# A small helical binder against a YbaB/EbfC family protein

An arginine stands in the middle of the site, its charged side chain projecting from a helix between a leucine on one side and a phenylalanine on the other. The site belongs to the target, a YbaB/EbfC DNA-binding family protein from Saccharothrix espanaensis, and the binder is a 78-residue miniprotein. All structures and outcomes here are computed, and none has been checked by experiment.

Target sequence: MTTAANLGPVTDPQRPVLPSNLRRMAEDLRRRADRFGELQTRLDRTAATASSPDDAVHVTVDANGVPTAFRFAERFRELDVRAMADQVQATLRRAQARLRDQVTELAAETVGEDVAAEQFLASYRSRFPDPPAAETSTVQVLRFDPEDDDPPRGGSDGPRGMS

Starting binder: MKSVFKTLLKQLAKAVENGDADEIKKVVPKFPDGPDAGPIILAILKEELNELEKSGDNSPKNKKAIKMLKKAIKKLKQ

In silico complex, binder last:
């Protein structure tokens, strides 16, 4: 059954023996620890900011998607209370979607292709979906492709560059 | 995900390398079981267990490590 693996032909006493299976696992765990450690270090410095289409609201979130700053232009005061709440909530969701896209890129740069990275990213995709198309604006990514290649297929015209 | 995750993975690596079942039992419960960290460590352990089982190594240390990893995975699912 296991013929192939391996090869290790035969081997001699003078040839370095392949690590035992436990040593191989330990080495793999160390590599993963270093890669996820680097991801975490960069996450600690990660924040995402989005603005409303009229620039009246800016929201910044940290790597956990928690808002850490709100900024309002004077024209924000011209909205009624319901419109104020709607605009802040929409801008928060846009900031969180940007965070998700930034984290996706960070994971690719640090951890790369790793089944555990998919679990990590799935959490971000679940918590921070694209906003509904009706709330979406073209505030950032200047893309004209109507059918984007990006993963989330949320709204058909959703803010694309976030994926 | 916190820096403790990296440290715990390295501690687990050392315990695995030594075949130290008592240390594995001490380290695995320290992993955070929150929504962000729990699924990540579970995926890592499942992949590593699969690789150990595929190796066909029947040594006592390998069999003991497999048993310990299976127990740890079962506990993390709870």

The arginine is target Arg32, on a helix running from about Asn21 to Asp44, and a second target helix contributes Val115 to Ser123. The binder meets them mainly with its helices 1 and 3. Each candidate is made from, and compared with, the best design so far.

## The helical faces around target Arg32

Candidate 1 combines E47A, E48S and L69R. Both binder glutamates form salt bridges with target Arg32, while Glu48 and Leu69 rest against target Met25. Predicted binding is much weaker, and no reliable pose emerges. Removing both partners of the arginine while putting a charge beside the methionine is a plausible cause.

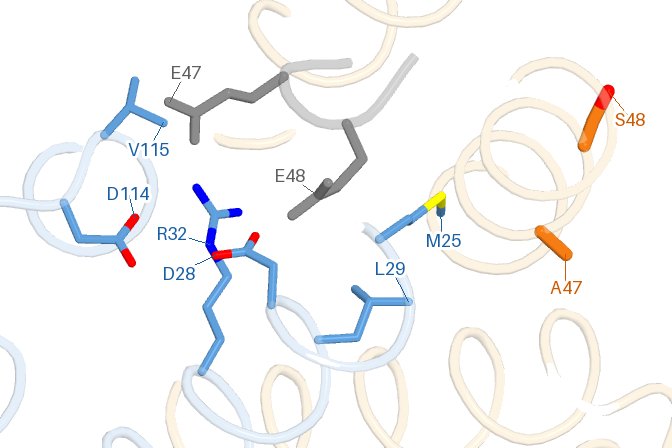
E48S and E47A laid onto the earlier pose near target Met25, Asp28 and Arg32, with old side chains gray, new ones orange and target residues blue. Each close-up shows one of several predicted models, with close polar atoms joined by dashes; the text goes by what most predictions agree on, which may be fewer bonds.

Candidate 2 carries A13E and I40L. Binder Ala13 fits against target Ala26, Leu29 and Arg30, and Ile40 against target Phe36 and Phe120. The modelled interaction gets far weaker, leaving the binder's placement uncertain. Glutamate may be too large and polar for the alanine's niche, although the leucine could also contribute.

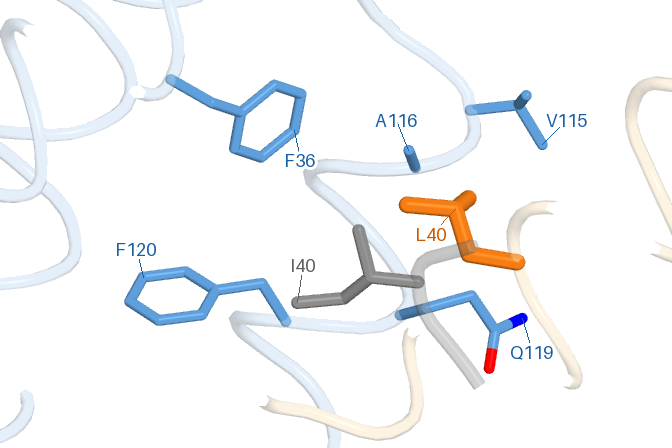
I40L laid onto the earlier pose near target Phe36, Ala116 and Phe120.

Candidate 3 pairs A43E with E47A, replacing a binder alanine that touches target Ala116 and a glutamate that reaches target Arg32 and Val115. Predicted binding is again much weaker, with no dependable pose. Moving the acid one turn back probably crowds a nonpolar contact while giving up a salt bridge.

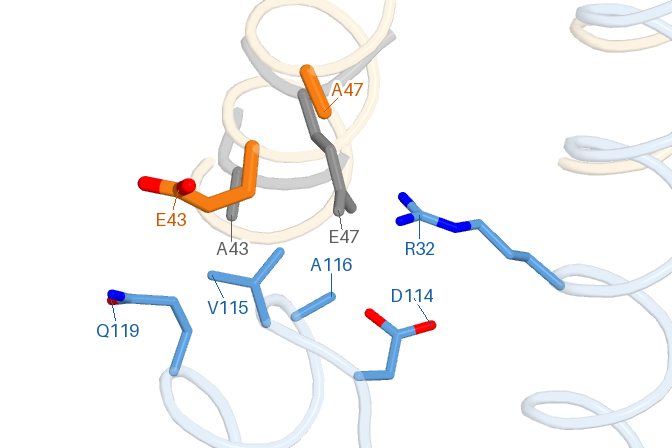
E47A and A43E laid onto the earlier pose near target Arg32, Val115 and Ala116.

In candidate 4 the edits are K10H, V16M and A43F. Binder Lys10 pairs with target Asp34, Val16 lies on target Leu22 and Met25, and Ala43 meets target Ala116. The result is a far weaker modelled interaction and no trustworthy pose. Two side chains grow where the helices already touch, which suggests crowding.

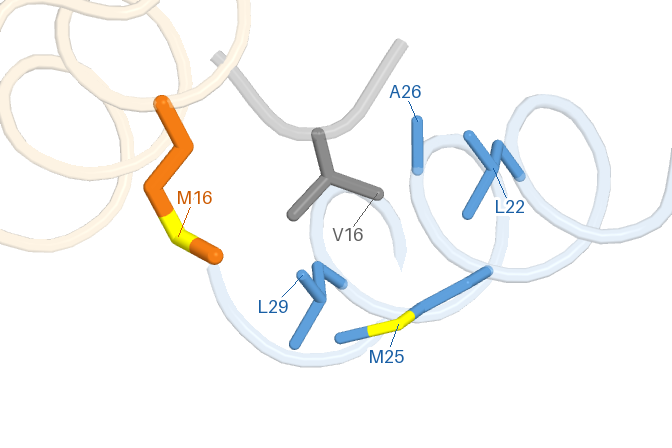
V16M laid onto the earlier pose near target Leu22, Met25 and Leu29.

## Helix 1 and the target surface near Phe36

Candidate 5 introduces S3R and G34Y. Binder Ser3 only grazes target Gln40, and Gly34 makes no lasting contact. Predicted binding is stronger, and both edits are carried forward. Neither new side chain touches the target consistently, and packing elsewhere shifts only modestly, so the contacts do not explain the gain.

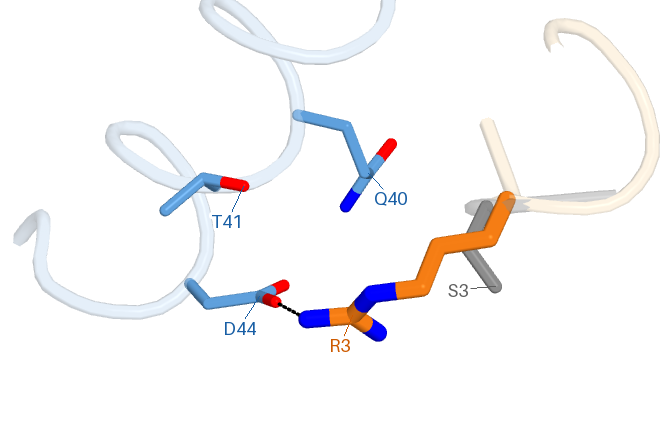
S3R near target Gln40, Thr41 and Asp44.

Candidate 6 brings K6I, T7I, E47Q and L52V. Binder Lys6 lies over target Ala33 and Gly37, Thr7 has no steady partner, Glu47 pairs with target Arg32 close to Asp114, and Leu52 touches target Asn21. The modelled interaction gets stronger, making this the best design so far. Binder Ile6 adds target Phe36 to its contacts, Ile7 stays free, and Val52 still touches Asn21. Gln47 hydrogen-bonds to Arg32 without setting a negative charge beside Asp114. Better nonpolar packing and less repulsion may both help, but no edit is isolated.

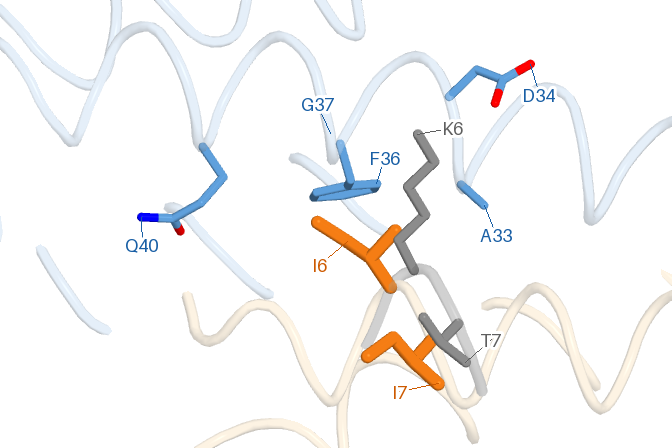
K6I and T7I near target Ala33, Phe36 and Gly37.

Candidate 7 makes the edits L9M, E48D, E51A and A65E. Binder Leu9 contacts target Arg32 and Ala33, Glu48 bridges to Arg32, Glu51 brushes target Arg24, and Ala65 sits on target Leu22. Predicted binding is far weaker, and the pose cannot be relied on. The shorter aspartate may not reach the arginine, and a glutamate is poorly suited to lying against a leucine.

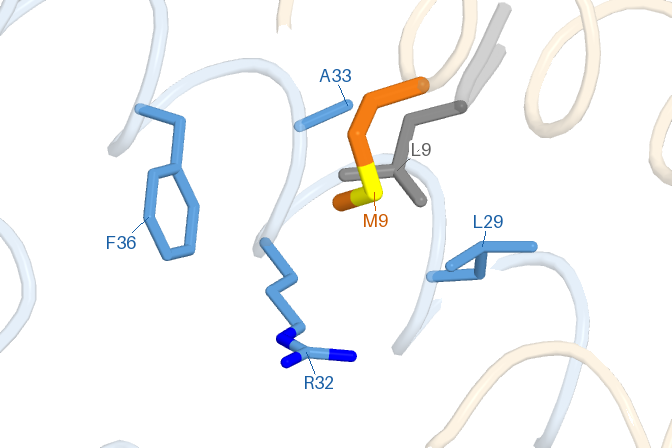
L9M near target Leu29, Arg32, Ala33 and Phe36.

## Helix 3, its neighbouring loop and the binder's N-terminus

Candidate 8 contains M1S, D36K and A37L. Of the three binder residues, only Asp36 has a steady contact, a hydrogen bond to target Ser123. The modelled interaction gets weaker. Binder Lys36 forms a salt bridge with target Asp148, which Ser1 grazes, while Leu37 touches nothing consistently. The new pairing apparently fails to make up for the lost hydrogen bond and for binder Ile6 leaving target Ala33.

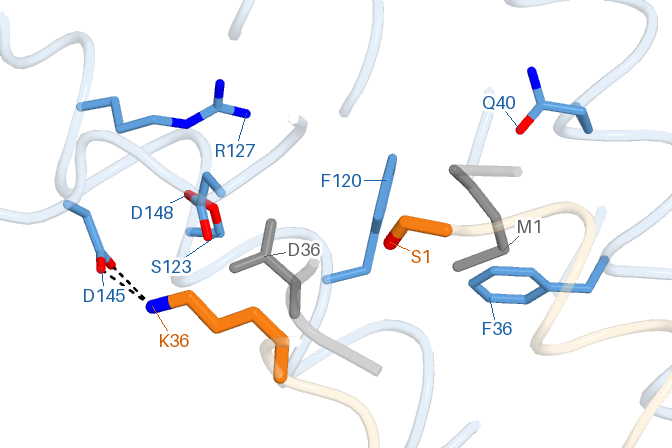
D36K and M1S near target Ser123, Arg127 and Asp148.

Candidate 9 joins I44N to N62Q. Binder Ile44 packs against target Arg32 and Ala116, and Asn62 hydrogen-bonds to target Asn21. Predicted binding comes out much weaker. The pose shifts, Asn44 merely skims target Met25, Gln62 has no partner, and contacts with target Val115, Phe120 and Ser123 disappear. A polar group probably cannot replace an isoleucine that spans both target helices.

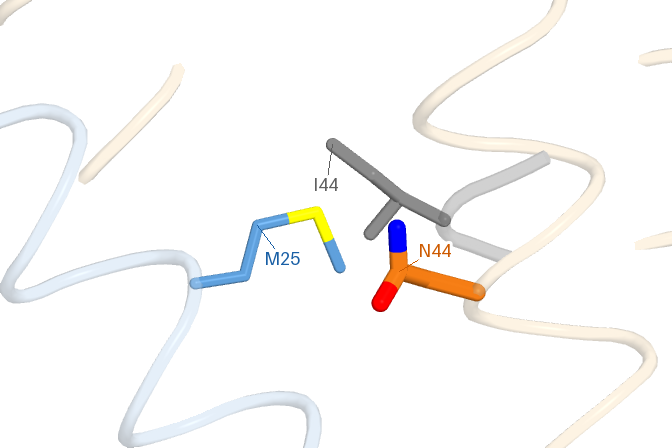
I44N near target Met25, with the old binder laid onto the new pose.

Candidate 10 takes M1S and D36K without A37L, replacing the unengaged binder Met1 and the aspartate bonded to target Ser123. Here the modelled interaction gets much weaker. Ser1 is free, and Lys36 keeps a hydrogen bond to Ser123 but lies near the like charge of target Arg127. Repulsion may contribute in this pose, though the contacts leave unclear why Leu37 softens the loss in candidate 8.

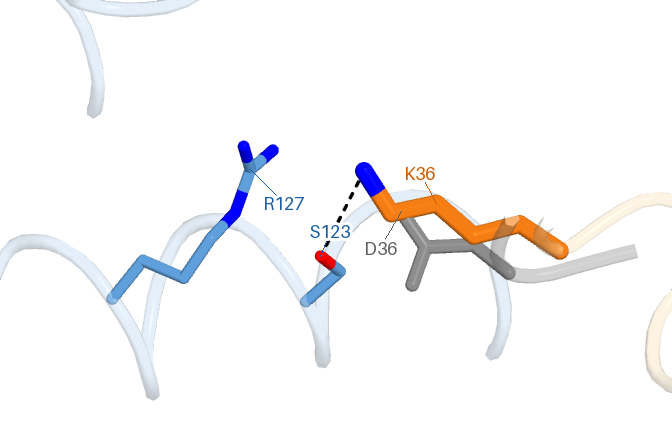
D36K near target Ser123 and Arg127.

Candidate 11 consists of I40M, E51N and S55G. Binder Ile40 touches target Ala116, Gln119 and Phe120, while Glu51 and Ser55 lightly brush target Arg24, and Ser55 also Asn21. Predicted binding is stronger, and all three edits are kept. Binder Met40 reaches target Phe36 as well as Ala116 and Phe120, whereas Asn51 and Gly55 make little or no contact. Binder Met1 also settles on target Leu39 and Gln40, and Pro39 on target Gln119. A flexible methionine spanning two aromatic rings is a likely, though unisolated, source of the gain.

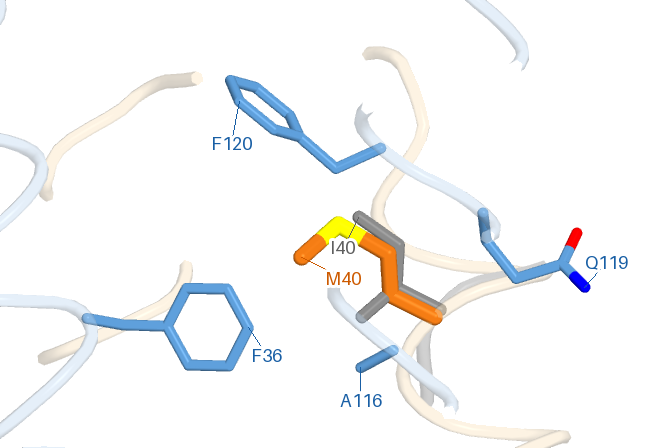
I40M near target Phe36, Ala116, Gln119 and Phe120.

Candidate 12 couples V4T with D36K. Binder Val4 has no regular partner, and Asp36 still bonds to target Ser123. A much weaker modelled interaction follows. Neither new residue holds a contact, and binder Ile6 loses target Ala33. Lysine seems a poor substitute for the short acid, now with Met1 left in place.

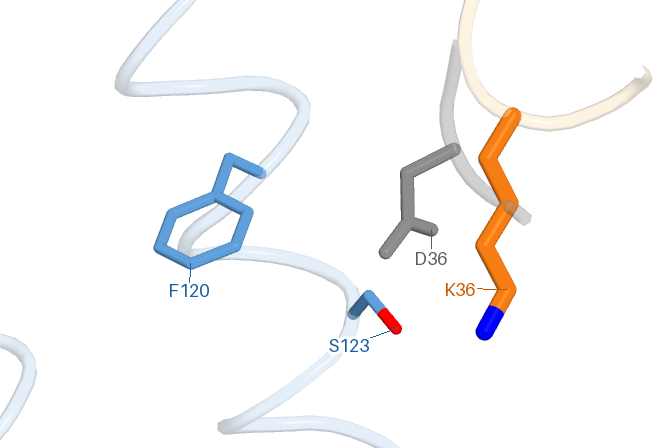
D36K near target Phe120 and Ser123.

Candidate 13 applies M1S and D36K to the best design so far, where binder Met1 now lies among target Phe36, Leu39, Gln40 and Phe120, and Asp36 holds target Ser123. Predicted binding is far weaker. Both replacements lack steady contacts, and the salt bridge from binder Arg3 to target Asp44 is also lost. Serine is presumably too small and polar to cover the methionine's patch.

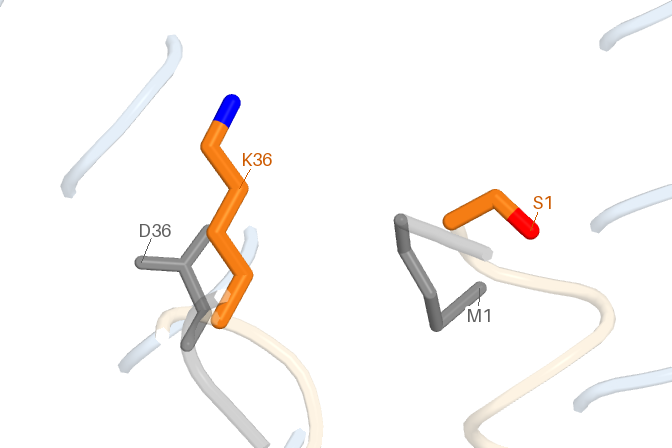
M1S and D36K, with the old binder laid onto the new pose and no target residue close enough to be drawn.

## Across both binding helices

Candidate 14 has K2E, A13L, D36N and E48R. Binder Lys2 grazes target Gln40, Ala13 nestles against target Ala26, Leu29 and Arg30, Asp36 bonds to target Ser123, and Glu48 pairs with target Arg32. The modelled interaction gets much weaker, with no credible pose. Arg48 would face another arginine, and Leu13, like the earlier glutamate, may overfill its space.

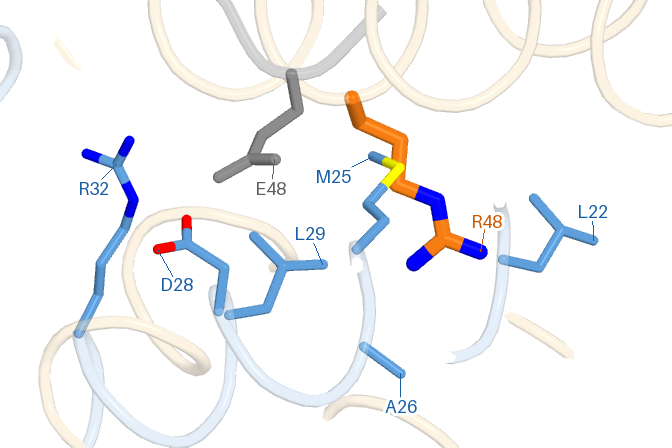
E48R laid onto the earlier pose near target Met25, Asp28 and Arg32.

Candidate 15 combines M1S, E17Q, M40I and G56P. Both binder methionines touch target Phe36 and Phe120, Glu17 forms a salt bridge with target Arg30, and Gly56 is free. Predicted binding is weaker. Ser1 only brushes target Gln40, Ile40 loses Phe36, and Gln17 keeps a hydrogen bond to Arg30. A new backbone hydrogen bond from Pro56 to target Asn21 apparently cannot offset the poorer packing and lost charge pair.

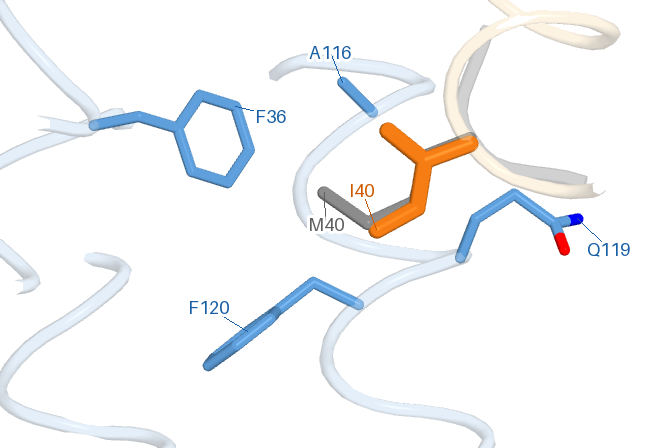
M40I near target Phe36, Ala116, Gln119 and Phe120.

Candidate 16 carries I6F, K10E, P39A and L45Y. Binder Ile6 covers target Ala33, Phe36, Gly37 and Gln40, Lys10 touches Ala33, Pro39 meets target Gln119, and Leu45 has no steady contact. The modelled interaction gets far weaker. In a shifted pose, Phe6 loses Gln40, Glu10 scarcely reaches Ala33, Ala39 is free, and Tyr45 finds target Leu22. The bonds to target Asp44 and Ser123 are gone, perhaps because the added rings displace the helices.

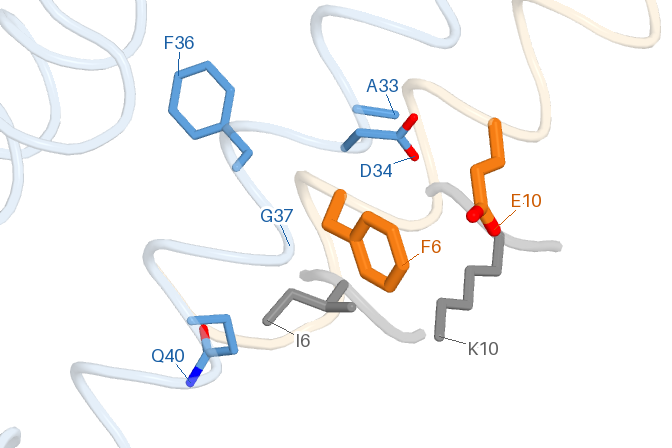
I6F and K10E near target Ala33, Asp34, Phe36 and Gln40.

## What the target wants from a binder

The best design overall is candidate 11, whose predicted binding is much stronger than the starting design's, with a confidently modelled interface. It carries S3R, K6I, T7I, G34Y, I40M, E47Q, E51N, L52V and S55G.

Final binder: MKRVFIILLKQLAKAVENGDADEIKKVVPKFPDYPDAGPMILAILKQELNNVEKGGDNSPKNKKAIKMLKKAIKKLKQ

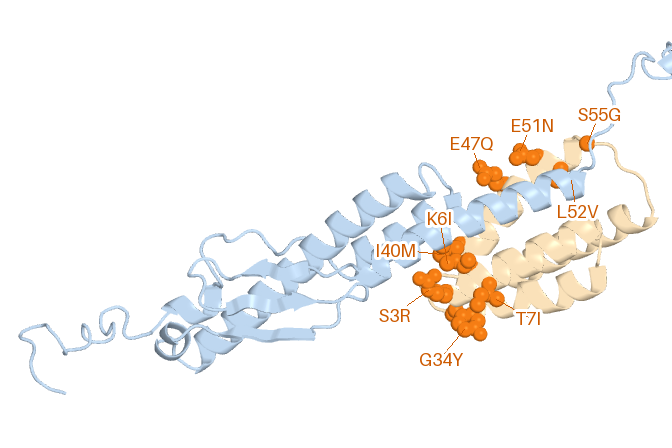
The whole final complex, with the target pale blue, the binder pale orange and side chains that differ from the start as orange spheres.

Because edits always come in groups, preferences at single positions remain inferences. The predictions favor nonpolar cover for target Phe36 and Phe120, supplied by binder Met1 and Met40, with Ile6 alongside. Binder Leu9 and Ile44 flank target Arg32, while Leu12, Val16 and Leu69 cover the target's Leu22, Met25 and Leu29. Alanine suits the close approaches at binder positions 13, 43 and 65.

Among polar contacts, the predictions favor binder Glu48 opposite target Arg32, with a neutral hydrogen-bonding Gln47 beside it. Binder Asp36 at target Ser123, Glu17 at target Arg30 and Arg3 at target Asp44 line the edges. They disfavor large or charged side chains at the three alanine sites, small polar residues at binder positions 1 and 44, lysine at position 36, and shortening or reversing the charge of Glu48.